Engineer: The target is a DUF424 domain-containing protein from Candidatus Micrarchaeota.

Target sequence: MLLMKIFKKKNEKIVAVCDAELIGKVLREGELVLNLEKYADFYNGEQADEESVERELLTATSINLVGDKATGIAKRMKLVRDSDIKRIQKVPHVQVYRI

Starting antibody Fv: VH: QVQLQQSGSELVRPGASVKLSCKASGYTATRDYAHWVKQRPGQGLEWIGTITLNNGDTYYDEKFKNKATLTVDTSSSTAFMQLSSLTSEDSAVYFCTRLMVDSRNRRLKVYWGQGTLVTVSA VL: QAVVTQESALTTSPGETVTLTCRSSTGASLSKYIVNWVQEKPDHFFTGLIGDANNRMPGVPARFSGSLIGHKAALTITGAQTEDESVYFCALFRPRSTVFGGGTKLTVL

Analyst: All structures and outcomes here are computed predictions, untested by experiment.

Engineer: Numbering sequentially along each chain, what does light-chain R94H/R96Y do?

Analyst: Predicted binding is greatly reduced. R94 forms salt bridges with target D49 and E51, and R96 with target E50 and E54. The mutant has no reliable pose, plausibly because two largely neutral rings cannot complement that acidic cluster. The starting design remains the incumbent.

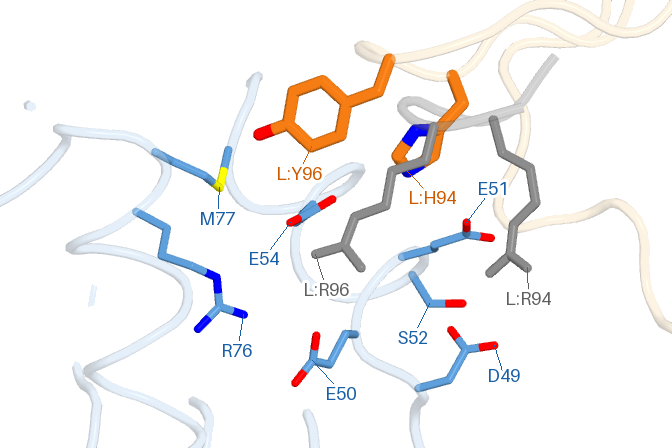
Light-chain R94H/R96Y near target D49, E50, E51 and E54, with old side chains gray, new ones orange and target residues blue. Throughout, dashed lines are the polar contacts of just the one model drawn; some don't hold up in repeat predictions, and the text doesn't count them.

Engineer: What about light-chain K32R/F93Q/T98L?

Analyst: It scores below the incumbent. K32 grazes target S52 and R55, and arginine grazes only R55. Positions 93 and 98 make no lasting contact before or after, so the contacts hardly explain the drop.

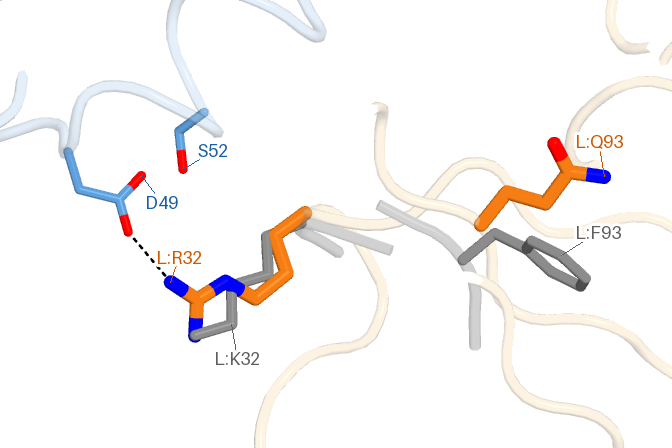
Light-chain K32R/F93Q with target D49 and S52.

Engineer: And heavy-chain N54Q/V101I with light-chain R96N?

Analyst: The modelled interface deteriorates sharply. Short, neutral N96 keeps none of the arginine's contacts, I101 only brushes target L58, and Q54 loses a faint touch on target K78. Light-chain K32 and R94 find new salt bridges, but other polar links break. Losing R96 is a likely cause, though it is not isolated.

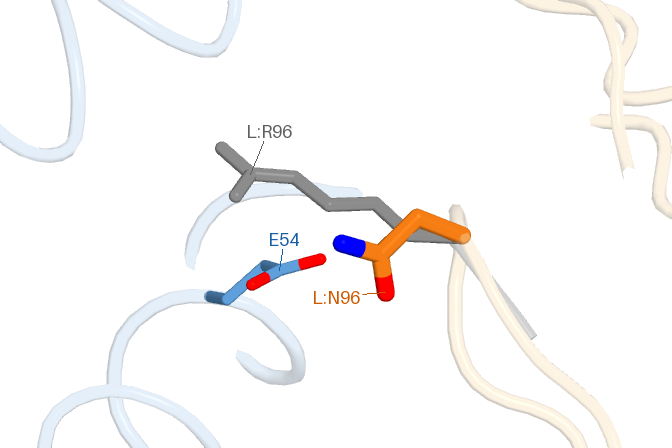
Light-chain R96N with target E54, the old binder laid onto the new pose.

Engineer: How does heavy-chain R31K/Y33L with light-chain S31L fare?

Analyst: It is predicted to be damaging. Heavy-chain R31 lies against target L58 and L79, whereas lysine reaches only L58. L33 still meets L58 but lacks a hydroxyl for the tyrosine's hydrogen bond to target E54. Either loss could matter, while light-chain position 31 just skims target R55 in both forms.

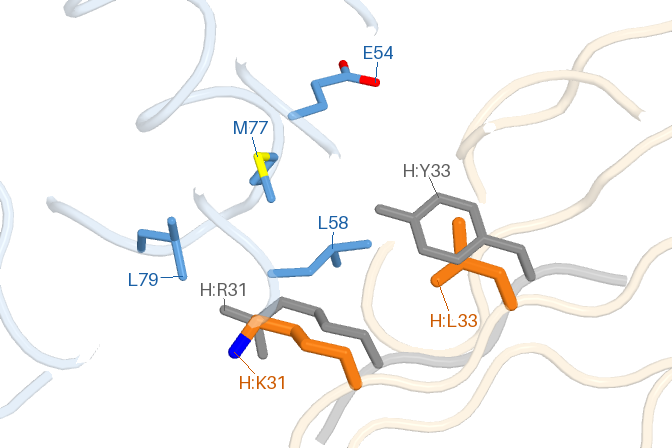
Heavy-chain R31K/Y33L with target E54, L58, M77 and L79.

Engineer: Suppose we take heavy-chain Y33W with light-chain S31W.

Analyst: That scores far below the incumbent, with no dependable pose. Tryptophan may be too bulky where Y33 fits against target E54 and L58, or where the small serine borders target R55.

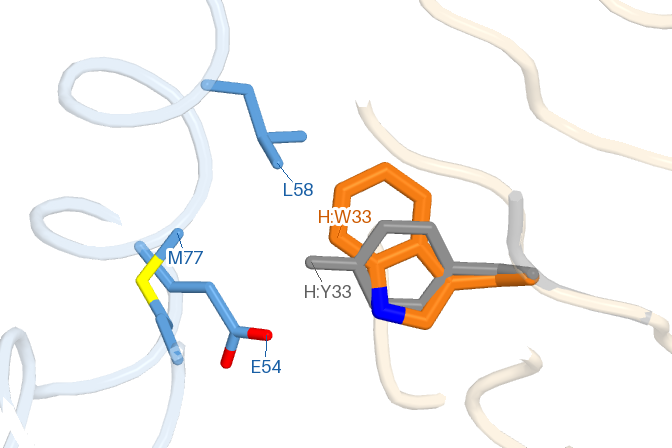
Heavy-chain Y33W laid onto the earlier design's pose, with target E54, L58 and M77.

Engineer: What happens with light-chain S31T/R94Q?

Analyst: Predicted binding is reduced. Q94 still rests against target E51 but loses both salt bridges and a hydrogen bond to target S52. Heavy-chain Y33 also lets go of target E54, although light-chain K32 picks up target D49. T31 stays as marginal as the serine, so I suspect the missing charge at 94.

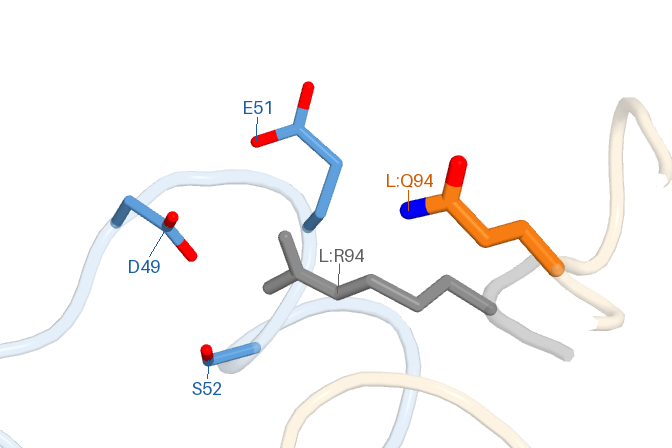
Light-chain R94Q with target D49, E51 and S52.

Engineer: And heavy-chain D57Y/L108I with light-chain R94N?

Analyst: The prediction is severe damage, and the pose is uncertain. The replacements remove the charges that pair D57 with target R76 and R94 with the acidic cluster, and reshape a side chain lying on target L58. Their shares cannot be separated.

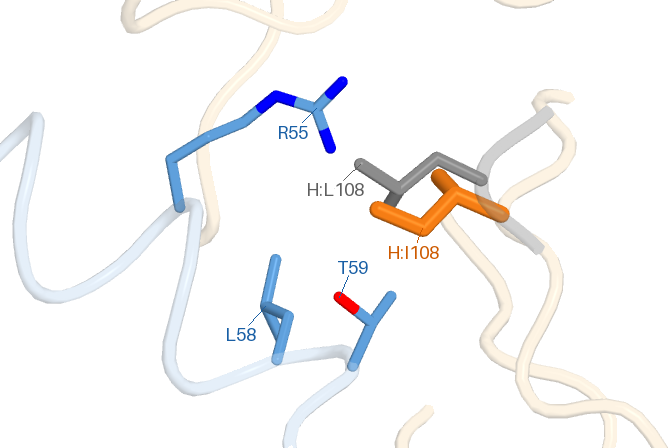
Heavy-chain L108I with target R55, L58 and T59.

Engineer: What of heavy-chain Y33F/L108Y with light-chain P95A?

Analyst: Predicted binding falls steeply, and no convincing pose emerges. Phenylalanine cannot hydrogen-bond to target E54, and Y108 may crowd target L58. P95 nestles against target E51, E54 and R55 on the helix, so alanine might both shrink that contact and loosen CDR-L3.

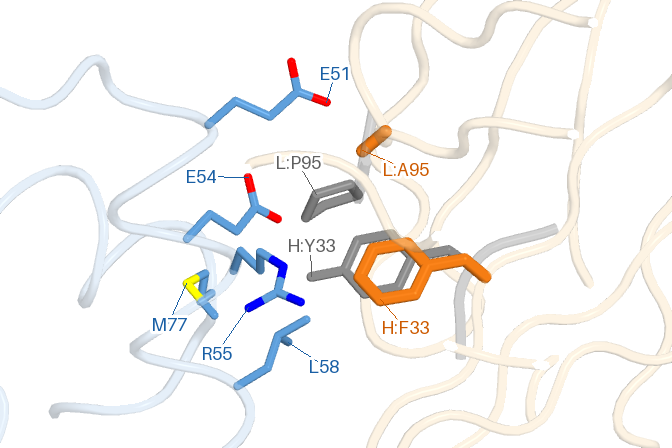
Light-chain P95A and heavy-chain Y33F laid onto the earlier design's pose, with target E51, E54, R55 and L58.

Engineer: How about heavy-chain Y33T/V101T with light-chain R96G?

Analyst: This mutant scores well below the incumbent and has no trustworthy placement. Y33 and V101 both cover target L58, which small, polar threonines would probably do poorly. Glycine leaves no side chain to pair with target E50 and E54.

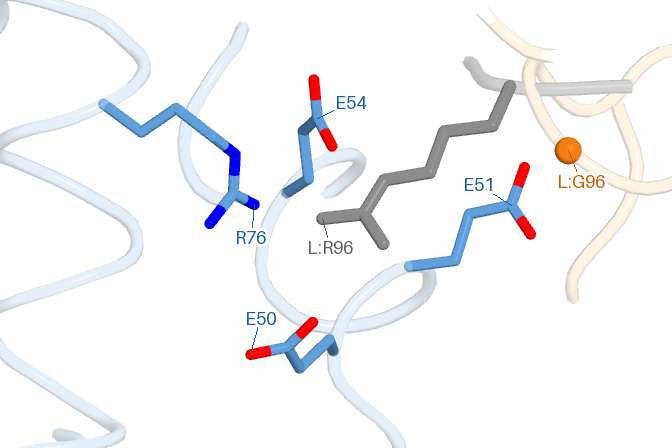
Light-chain R96G laid onto the earlier design's pose, with target E50, E51, E54 and R76.

Engineer: What does heavy-chain R31F/G56R/K109Y give?

Analyst: Predicted binding is improved, and this becomes the incumbent. F31 keeps the arginine's contacts with target L58 and L79 and adds M77. An aromatic ring plausibly suits this hydrophobic patch better than a charged side chain. Positions 56 and 109 have no persistent contact either way, but may contribute indirectly. The gain comes despite a few lost contacts, including the salt bridge from light-chain R96 to target E54.

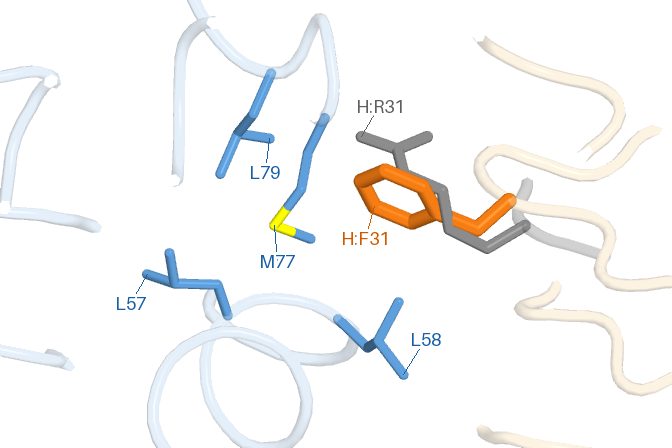
Heavy-chain R31F with target L57, L58, M77 and L79.

Engineer: From there, what about heavy-chain Y33H with light-chain Y33R/R94Q?

Analyst: The modelled interface deteriorates badly, and the pose shifts. Heavy-chain H33 keeps target L58 but loses E54, and Q94 forfeits its salt bridges. Light-chain Y33 makes a backbone hydrogen bond to target R55, whereas arginine puts a like charge beside it and may repel it. The salt bridge from light-chain D52 to R55 goes too.

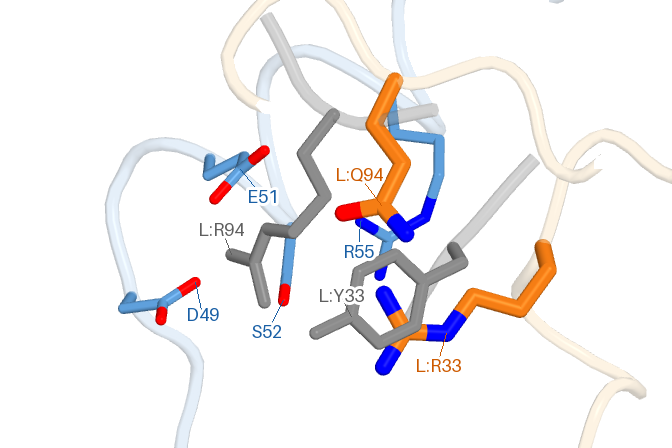
Light-chain R94Q/Y33R with target D49, E51, S52 and R55.

Engineer: And heavy-chain N105D with light-chain K32R/F93Q?

Analyst: This is predicted to be advantageous, so it is carried forward. R32 only skims target R55, and positions 105 and 93 have no stable contact before or after. Elsewhere, heavy-chain R106 and L108 settle against target T61 and T59, and light-chain P95 regains target R55, suggesting an indirect effect on the loops. K32R/F93Q scored below the starting design alongside T98L, but both the companion replacement and the background differ here, so no single change earns the credit.

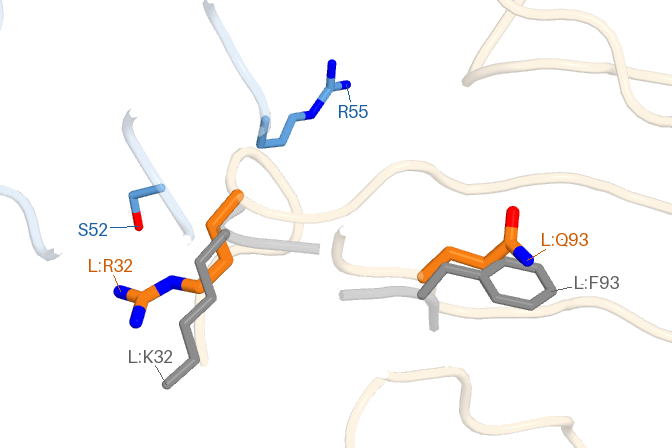
Light-chain K32R/F93Q with target S52 and R55.

Engineer: How does light-chain Y33F/R94K/P95A compare?

Analyst: It scores far below the incumbent. K94 is still positive, yet loses the salt bridges to target D49 and E51 and the hydrogen bond to S52, hinting that arginine's reach and geometry matter. A95 retains only target R55. F33 loses the backbone hydrogen bond to R55, and although light-chain R32 gains one, the salt bridge from light-chain D52 disappears.

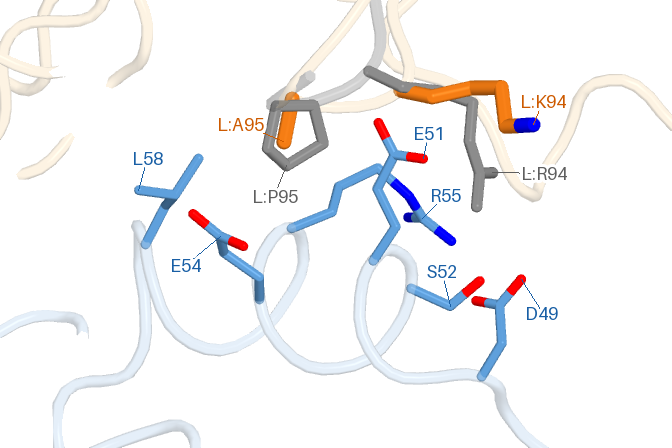
Light-chain P95A/R94K with target D49, E51, S52, E54 and R55.

Engineer: What about heavy-chain F31Y/D57A?

Analyst: Predicted binding is reduced. Y31 preserves the ring's packing and adds a hydrogen bond to the backbone of target M77. A57 gives up the salt bridge with target R76, and heavy-chain R106 slips off target T61. The lost charge pair may outweigh the new bond, but tyrosine is not assessed alone.

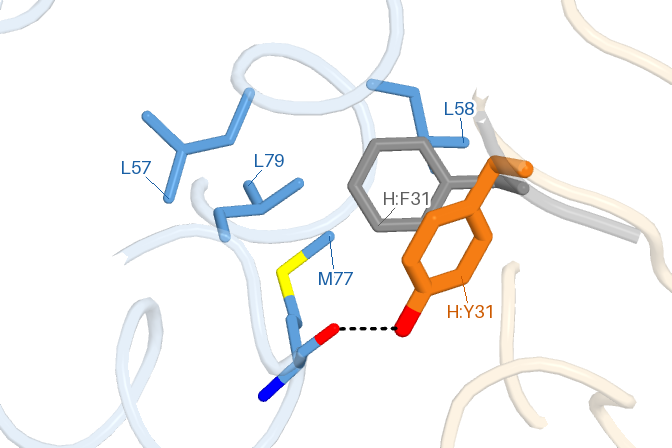
Heavy-chain F31Y with target L57, L58, M77 and L79.

Engineer: And heavy-chain T52V/V110M?

Analyst: The modelled interface improves, making this the incumbent. Neither position holds a contact with the target before or after. Light-chain R96 gains packing against target E50 while heavy-chain R106 loses target T61, an exchange that does not clearly explain the gain.

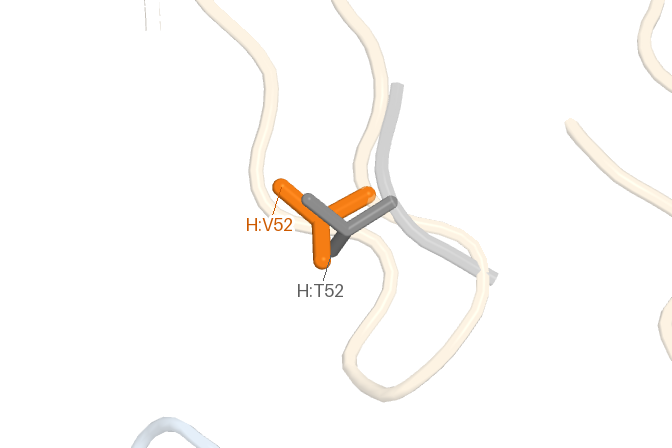
Heavy-chain T52V, with no target residue close enough to be drawn.

Engineer: Which design is best overall?

Analyst: That last mutant, which scores far above the start and has a confidently predicted interface. It carries heavy-chain R31F/T52V/G56R/N105D/K109Y/V110M and light-chain K32R/F93Q.

Final sequence: VH: QVQLQQSGSELVRPGASVKLSCKASGYTATFDYAHWVKQRPGQGLEWIGTIVLNNRDTYYDEKFKNKATLTVDTSSSTAFMQLSSLTSEDSAVYFCTRLMVDSRDRRLYMYWGQGTLVTVSA VL: QAVVTQESALTTSPGETVTLTCRSSTGASLSRYIVNWVQEKPDHFFTGLIGDANNRMPGVPARFSGSLIGHKAALTITGAQTEDESVYFCALQRPRSTVFGGGTKLTVL

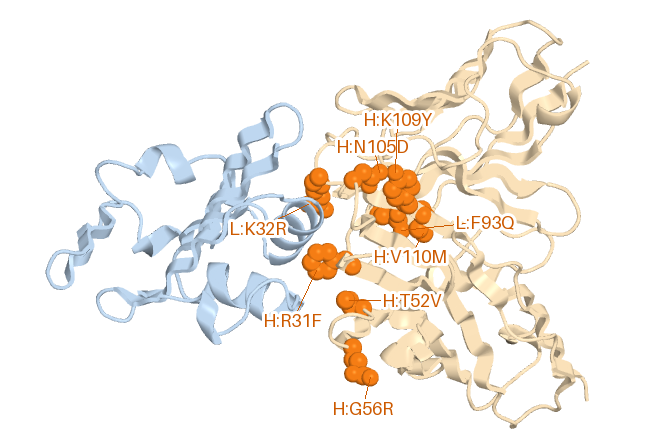
The final complex, with the target pale blue, the binder pale orange and side chains that differ from the start as orange spheres.

Engineer: So what does this target want from a binder?

Analyst: The predictions favor light-chain arginines at 94 and 96 facing the acidic cluster of target D49, E50, E51 and E54, with proline between them against the helix. Target R55 is met by light-chain Y33, I34 and the acidic D52.

On the heavy chain, they favor a hydrophobic ring such as F31 over target L58, M77 and L79, and a tyrosine at 33 that both covers L58 and hydrogen-bonds to target E54. V101 and L108 supply compact nonpolar packing on target L58 and T59. D57 pairs with target R76, while N55 hydrogen-bonds to that residue's backbone and R106 to the backbones of target A60 and I99.

They argue against replacing the two light-chain arginines, even with lysine at 94, altering heavy-chain Y33 or light-chain P95, removing the charge at heavy-chain 57, or swapping light-chain Y33 for a positive residue beside target R55. Every mutant combines several replacements, so these preferences are inferences. Those predicted to be advantageous leave the main polar anchors in place and change heavy-chain 31 or positions with little direct contact.